Side-chain replacements in a minibinder against a mushroom lectin-domain protein

The target is a ricin B lectin domain-containing protein from Agaricus bisporus.

Target sequence: MSQSLAGKFKFAYKGGEVSASRTWGTIQTSRVYIDNRDNGEFAKWEVVPAGNNSELYIRNVGVGDYSCGEPSPNARVIGKEEDKTAWCIEQSDGNSCRIRYPNRDLYWTAIPVRTQIPGRVAWEIFLESGDSTAAEQRFELVRVEG

Starting binder sequence: DEIEKKLEELLEEGDEKKIRKFFEEQKKKMKKDGDITDEEYANVLDLFISLAKPYKKLSPEEKKQSVDPDYLDIVAFLKDNQ

The two are predicted to dock like this:
Amino acid sequence: MSQSLAGKFKFAYKGGEVSASRTWGTIQTSRVYIDNRDNGEFAKWEVVPAGNNSELYIRNVGVGDYSCGEPSPNARVIGKEEDKTAWCIEQSDGNSCRIRYPNRDLYWTAIPVRTQIPGRVAWEIFLESGDSTAAEQRFELVRVEG
Amino acid sequence: DEIEKKLEELLEEGDEKKIRKFFEEQKKKMKKDGDITDEEYANVLDLFISLAKPYKKLSPEEKKQSVDPDYLDIVAFLKDNQ
Repeated sequence: MSQSLAGKFKFAYKGGEVSASRTWGTIQTSRVYIDNRDNGEFAKWEVVPAGNNSELYIRNVGVGDYSCGEPSPNARVIGKEEDKTAWCIEQSDGNSCRIRYPNRDLYWTAIPVRTQIPGRVAWEIFLESGDSTAAEQRFELVRVEG
Repeated sequence: DEIEKKLEELLEEGDEKKIRKFFEEQKKKMKKDGDITDEEYANVLDLFISLAKPYKKLSPEEKKQSVDPDYLDIVAFLKDNQ
């Protein structure tokens, strides 16, 4: 039997970690972003089988929301309490992985977005066509101990 | 840090006049080298005020479960430009 992906993980990207939080302006959904600050439980994700061998729900431990994305190019990955997307995690050598919408050529892609604060850029996750050479689609899957 | 503590107090109280007074005081401490325009500074102030209103409506449990990255960026902005 292959190694199970069920458990708690962090998704690292270039010195930062994928995190989620509900912003103070809205409590129905959460923002999913990459952040190099220590976000504790908001940077931890529970990976749960979605009822078949290849599909997984990815739930943020801190906010309790599931990662979601509409199946279209440029859709933003966000967190929702009751709606959830079943994802496919494609592992490669080492801890490297890519996260894909099932039966679609749509991958988690780290993209910098301009903010209202001078000199600040928010890193967010969008669904984009797969590109095996794109570093912005590769995340390090790090199992959380304890 | 004194800036982070003061911002937390302003956020909890939610008094717009006190918020504006604090930001005006911080503006006077900023180096006048032309990197940050008056308009850009005012936009950061307006963003903080826009966060304080919904923050005040959060329950204690919701406050513990939320981290607003815009707030964290405002804190960093003020610390970096002092």

Nothing here was measured: all structures and effects on binding are computed predictions.

The first variant models P to D at position 54, Q to K at position 65 and L to Y at position 72, which together are predicted to enhance binding. The binder's D54 lies against target W24 and G25, as the proline did, and Y72 takes over the leucine's contact with target R37. K65 brings a positive charge near target R22, and binder D73 loses its salt bridge to target R37, so the contacts do not explain the gain. This variant becomes the running best.

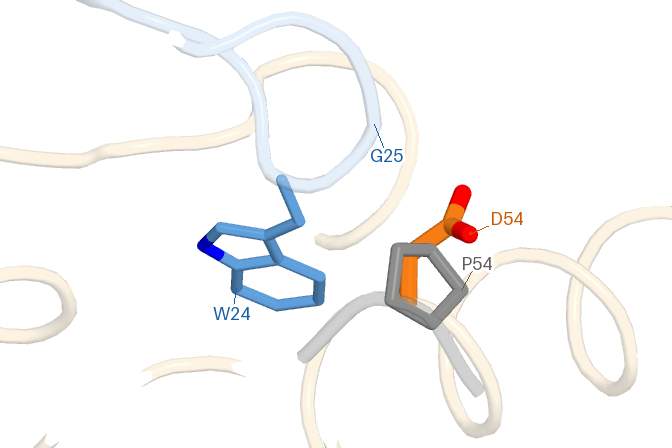
P to D at position 54 beside target W24 and G25, with the old side chain gray, the new one orange and target residues blue. Throughout, dashed lines are the polar contacts of just the one model drawn; the text goes by what most predictions agree on, which may be fewer bonds.

Here L to E at position 11, S to E at position 66 and A to S at position 76 sharply lower predicted binding. Both glutamates touch target W24, and E66 retains the serine's hydrogen bond to it while reaching target R22. S76 only grazes the target. Crowding charges around a largely nonpolar indole ring may be costly, though no replacement is tested alone. The running best stands.

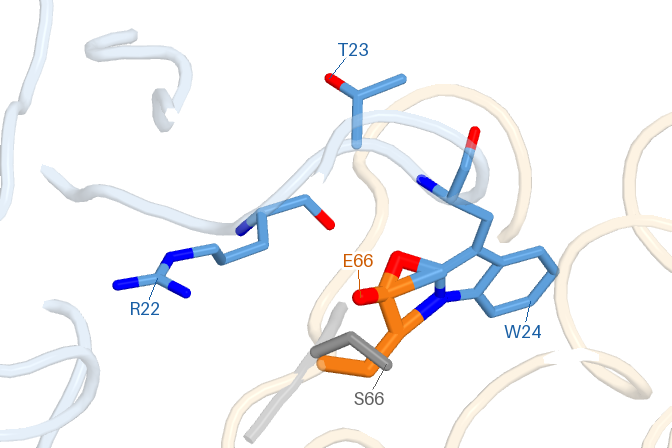
S to E at position 66, with target R22, T23 and W24.

Under Y to W at position 72, computed affinity holds steady. Either ring rests against target R37, so the larger aromatic surface seems to add nothing, and tyrosine is kept.

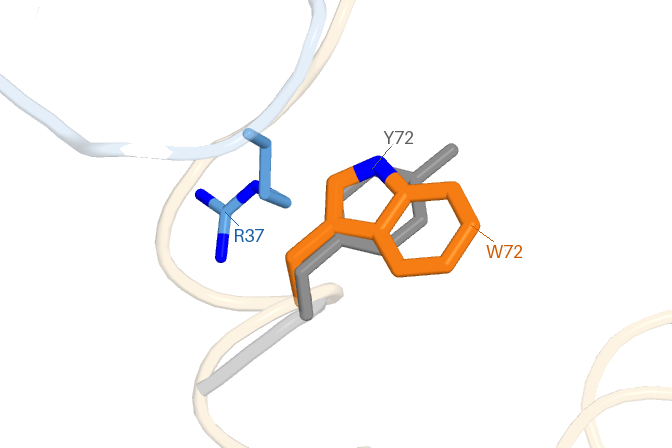
Y to W at position 72, with target R37.

With E to D at position 40, L to F at position 51 and D to S at position 68, the modeled complex seems more loosely bound than the running best. Positions 40 and 51 keep their contacts with target P118 and W24, respectively. S68 still touches W24 but lacks the aspartate's hydrogen bond to its backbone and the contact with target T23. Binder P69 also parts from target R31. The set is discarded.

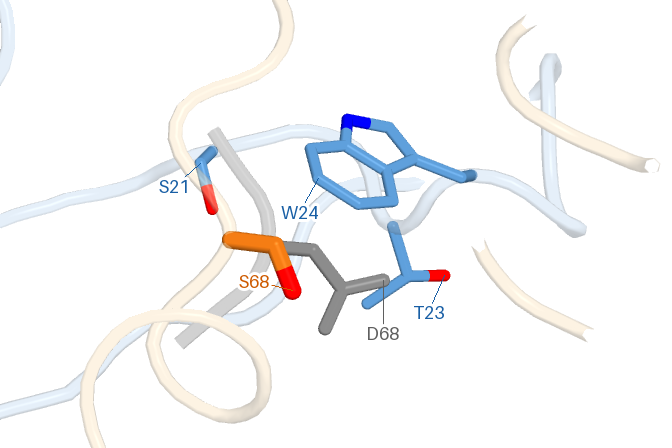
D to S at position 68, with target S21, T23 and W24.

Upon D to S at position 68 alone, the complex is predicted to form less readily. The hydrogen bond to the backbone of target W24 and the contact with target T23 again disappear, probably because serine is too short to stand in for the carboxylate. This replacement could thus account for the preceding loss, and D68 stays.

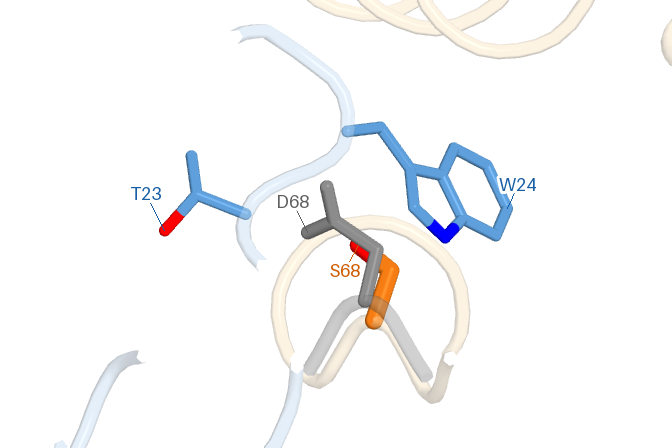
D to S at position 68, with target T23 and W24.

What is modeled next is D to E at position 80, and it appears to leave binding unaffected. The aspartate's salt bridge with target R120 gives way to a glancing contact, suggesting that this pairing contributes little. The running best is unchanged.

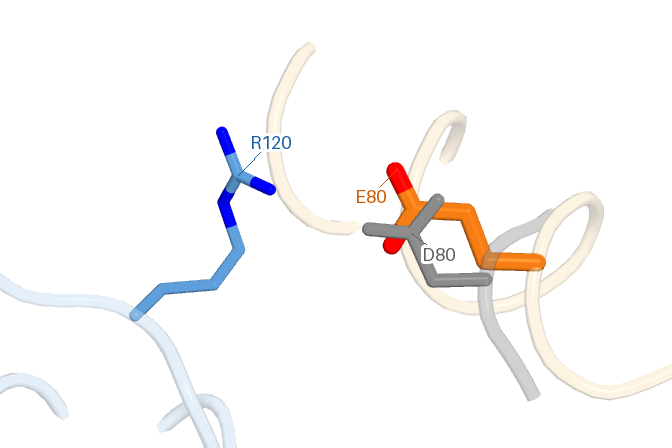
D to E at position 80, with target R120.

Here Y to D at position 72 keeps predicted binding steady. The aspartate still lies against target R37, binder D73 regains its salt bridge to that arginine, and binder K65 no longer sits close to target R22. Better electrostatics may offset the lost ring, or the position may simply be tolerant. Y72 is retained.

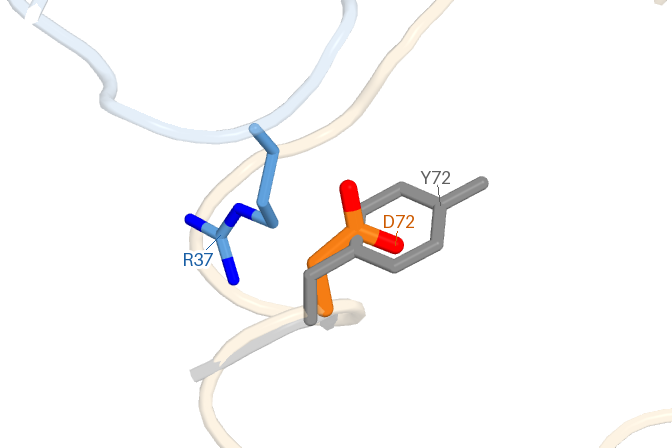
Y to D at position 72, with target R37.

Under I to D at position 36, E to D at position 40 and L to M at position 58, computed affinity goes down. D40 and M58 preserve the contacts with target P118 and W24, respectively, but loop residue 36 no longer holds on to P118. Losing a nonpolar partner for the proline ring is a plausible cause, although it is not isolated. None of these is carried forward.

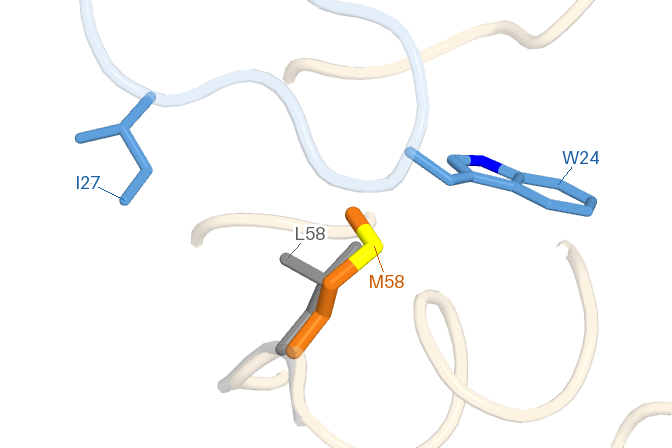
L to M at position 58, with target W24 and I27.

With V to R at position 67, the modeled complex seems more tightly bound. The valine in this loop touches target S21 and F42 and makes a backbone hydrogen bond to S21. Arginine keeps that bond and the F42 contact, and extends to target N39, lying against it and hydrogen bonding to it. A main-chain hydrogen bond with target R22 also forms, and binder D73 again pairs with target R37. A long aliphatic stem with a polar tip evidently suits this mixed aromatic and polar patch in the model. R67 joins the running best.

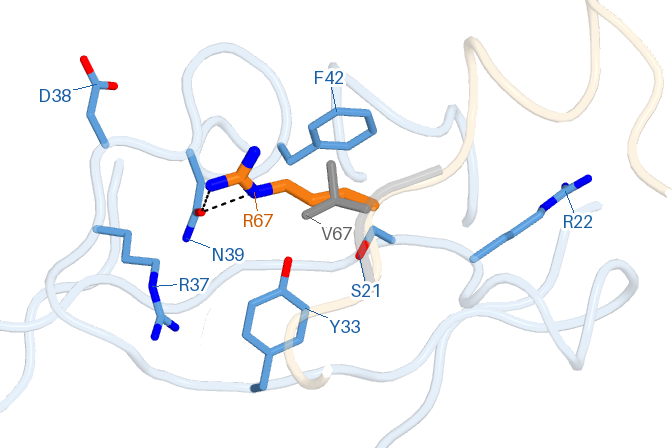
V to R at position 67, with target residues including S21, R22, N39 and F42.

Upon D to E at position 80 in this new background, the complex is expected to form as readily as before. This time the glutamate preserves the salt bridge with target R120. The outcome is similar with or without the bridge, which again suggests a minor role. D80 remains.

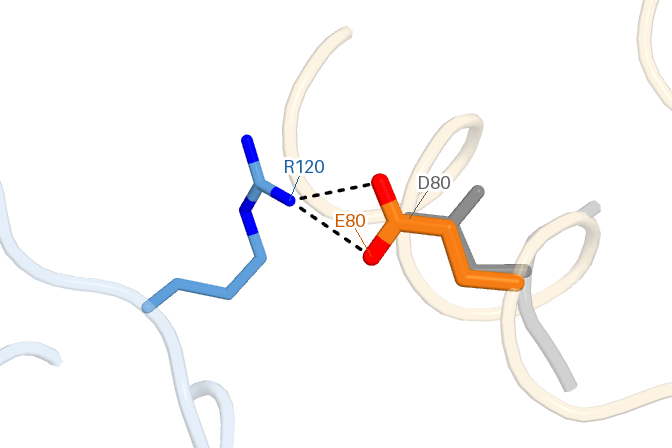
D to E at position 80, beside target R120.

The next variant models E to L at position 40, L to S at position 58 and K to Y at position 64, and is predicted to impair binding severely. L40 still meets target P118, and position 64 remains at the margin. S58 trades the leucine's contact with target W24 for a hydrogen bond to the backbone of target G25. Nearby, binder S66 shifts its hydrogen bond from W24 to the backbone of target R22, and binder R67 loses its main-chain bond to R22. Disturbance of the loops around the tryptophan may explain the loss. The running best stands.

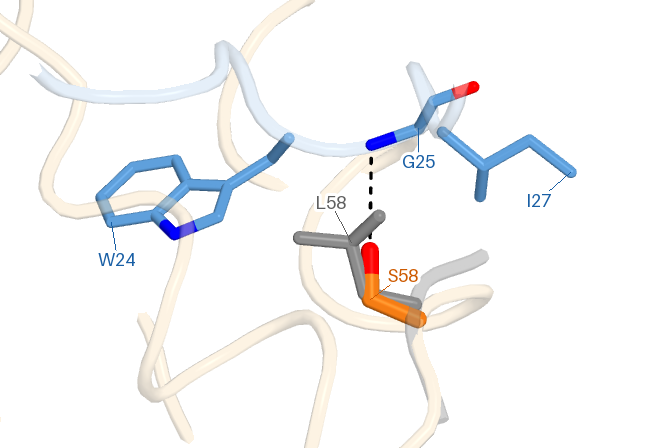
L to S at position 58, with target W24, G25 and I27.

Here E to R at position 9 keeps computed binding steady. Neither side chain on this part of the first helix makes lasting contact with the target, which is presumably why reversing the charge matters so little. It is not adopted.

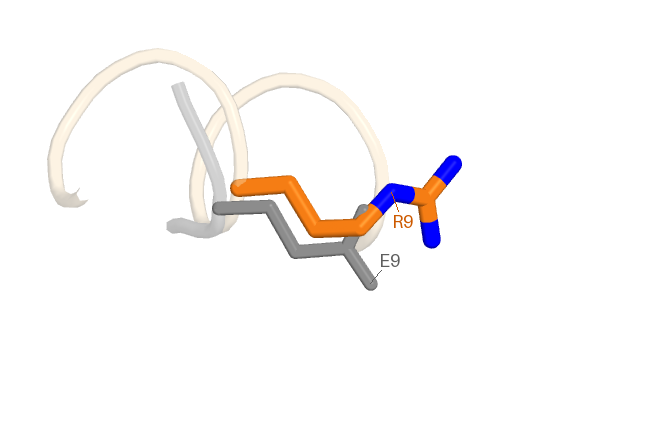
E to R at position 9, with no target residue near enough to be drawn.

Under L to F at position 47, Y to N at position 55 and P to I at position 69, predicted affinity falls steeply. In the running best, L47 meets target Q116 and I117, Y55 meets target W24, and P69 meets target R31 and Y33. The variant cannot be placed reliably on the target, so its contacts offer no explanation and no single replacement can be blamed. All are dropped.

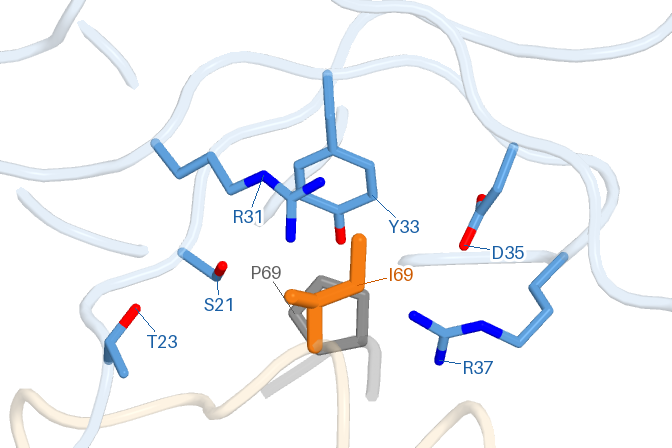
P to I at position 69, with target residues including R31 and Y33.

With D to S at position 54, Y to Q at position 72 and I to Y at position 74, the modeled complex seems far more loosely bound. S54 touches target W24 but no longer G25, and Q72 touches target R37 without the tyrosine's backbone hydrogen bond. Y74 stays against target I117, while binder L47 loses that contact, perhaps displaced by the bulkier ring. The salt bridge from binder D73 to R37 and the main-chain bond from binder R67 to target R22 also vanish. The cause may be shared, and the running best is kept.

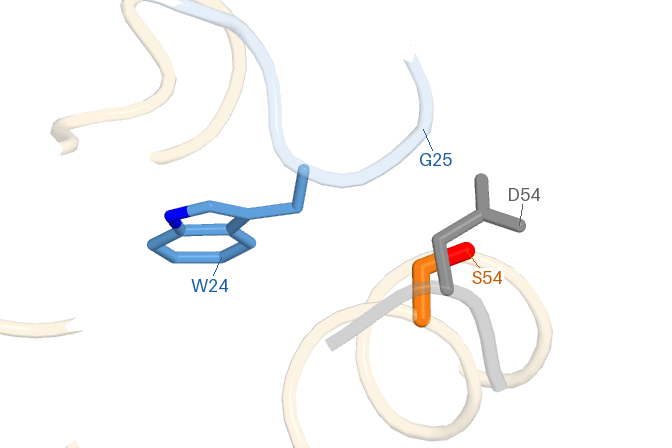
D to S at position 54, with target W24 and G25.

Upon E to F at position 8, L to V at position 11 and F to L at position 77, the complex is predicted to form more readily. Unlike the glutamate, F8 settles against target W24, which V11 continues to touch. L77 keeps target I117 but gives up P118, now met by binder V44. Binder K65 gains a main-chain hydrogen bond with target R22. Fuller nonpolar enclosure of the tryptophan is an attractive explanation, though not an isolated one. This variant becomes the running best.

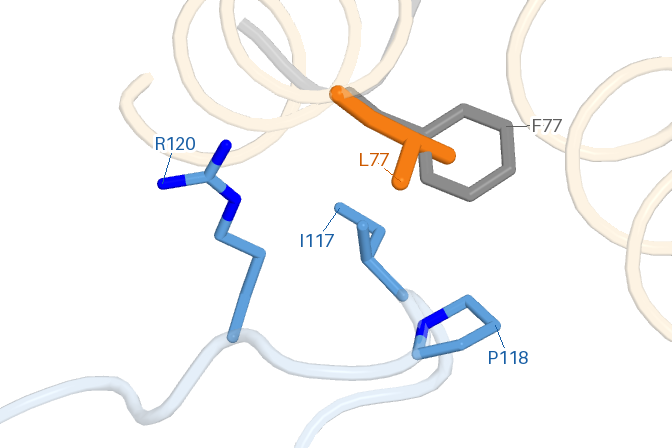
F to L at position 77, with target I117, P118 and R120.

What is modeled in this case is E to Q at position 40, L to F at position 77 and D to E at position 80, and binding appears unaffected. Q40 stays on target P118, F77 regains it, and E80 pairs with target R120, although binder A76 loses its backbone hydrogen bond to that arginine. Restoring phenylalanine at no clear cost hints that the preceding gain owes more to positions 8 and 11. The running best does not change.

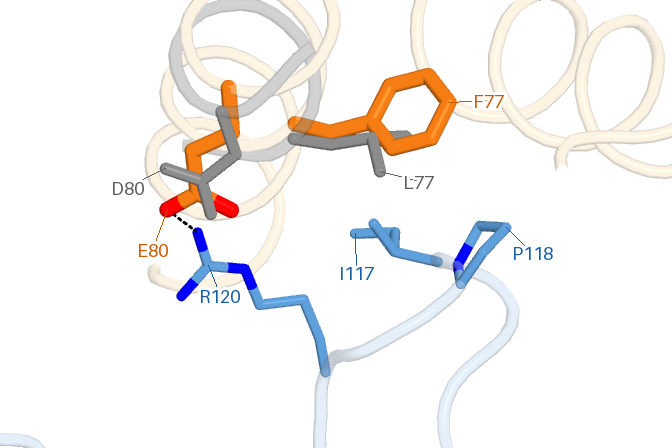
L to F at position 77 and D to E at position 80, with target I117, P118 and R120.

Here E to Q at position 40 alone keeps predicted binding steady. Amide and acid lie against target P118 alike, so the contact seems not to depend on charge. E40 is retained.

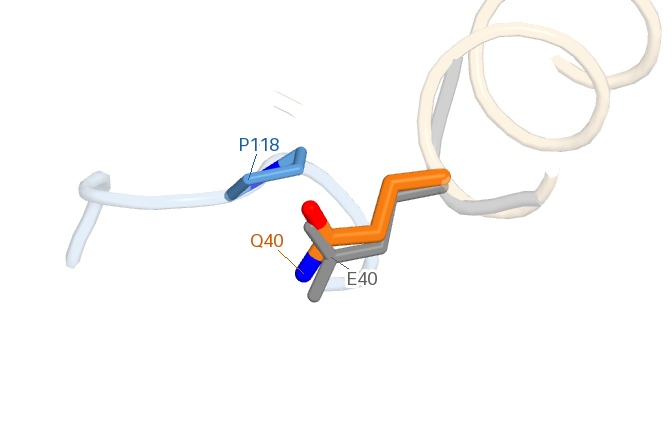
E to Q at position 40, with target P118.

Under D to K at position 54, R to A at position 67 and A to W at position 76, computed affinity drops greatly. K54 keeps the contacts with target W24 and G25. A67 preserves the backbone hydrogen bonds and touches target F42, but cannot reach target N39. W76 lies on target G119 and R120 without the alanine's backbone hydrogen bond, while binder F8 leaves target W24 and binder L47 leaves target I117. The result fits the earlier benefit of R67, though the bulky tryptophan may also contribute. The set is discarded.

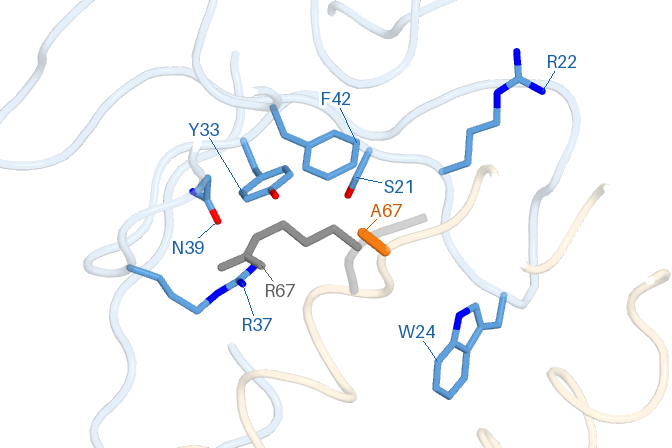
R to A at position 67, with target residues including S21, R22, N39 and F42.

The best design overall carries F8, V11, D54, K65, R67, Y72 and L77. It is predicted to bind far better than the starting design, and its interface is modeled with confidence.

Final binder sequence: DEIEKKLFELVEEGDEKKIRKFFEEQKKKMKKDGDITDEEYANVLDLFISLAKDYKKLSPEEKKKSRDPDYYDIVALLKDNQ

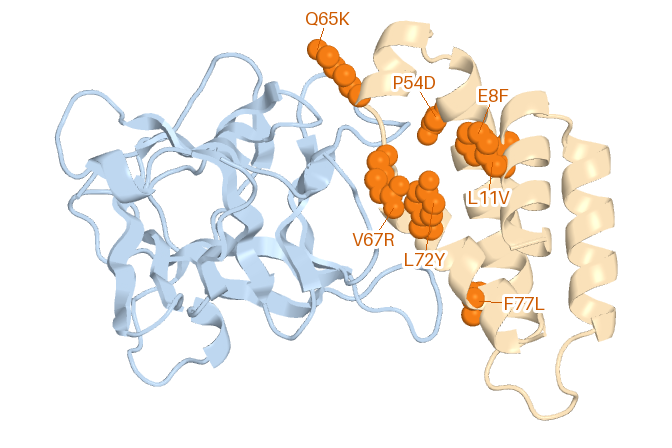
The final complex, with the target pale blue, the binder pale orange and side chains that differ from the start as orange spheres.

The predictions favor a binder that surrounds target W24 with nonpolar and aromatic side chains, here F8, V11, L51, Y55, L58 and Y71, supported by hydrogen bonds from S66 and D68. Single replacements give the clearest preferences: aspartate over serine at position 68, where it bonds to the backbone of target W24, and arginine over valine at position 67, where it reaches past target F42 to N39. A second patch, target I117 and P118, is covered by the binder's aliphatic I36, V44, L47, I74 and L77. Binder P69 rests on target R31 and Y33, and the acidic D70, D73 and D80 pair with target R31, R37 and R120, respectively, although the last pairing appears dispensable.

The models tolerate arginine at binder position 9, glutamine at 40, tryptophan or aspartate at 72 and glutamate at 80. They disfavor shortening D68 to serine. On the weaker evidence of combined replacements, they also disfavor acids at positions 11 and 66, small polar residues at 36, 55 and 58, truncation of R67, loss of P69, and added bulk at 47, 74 and 76.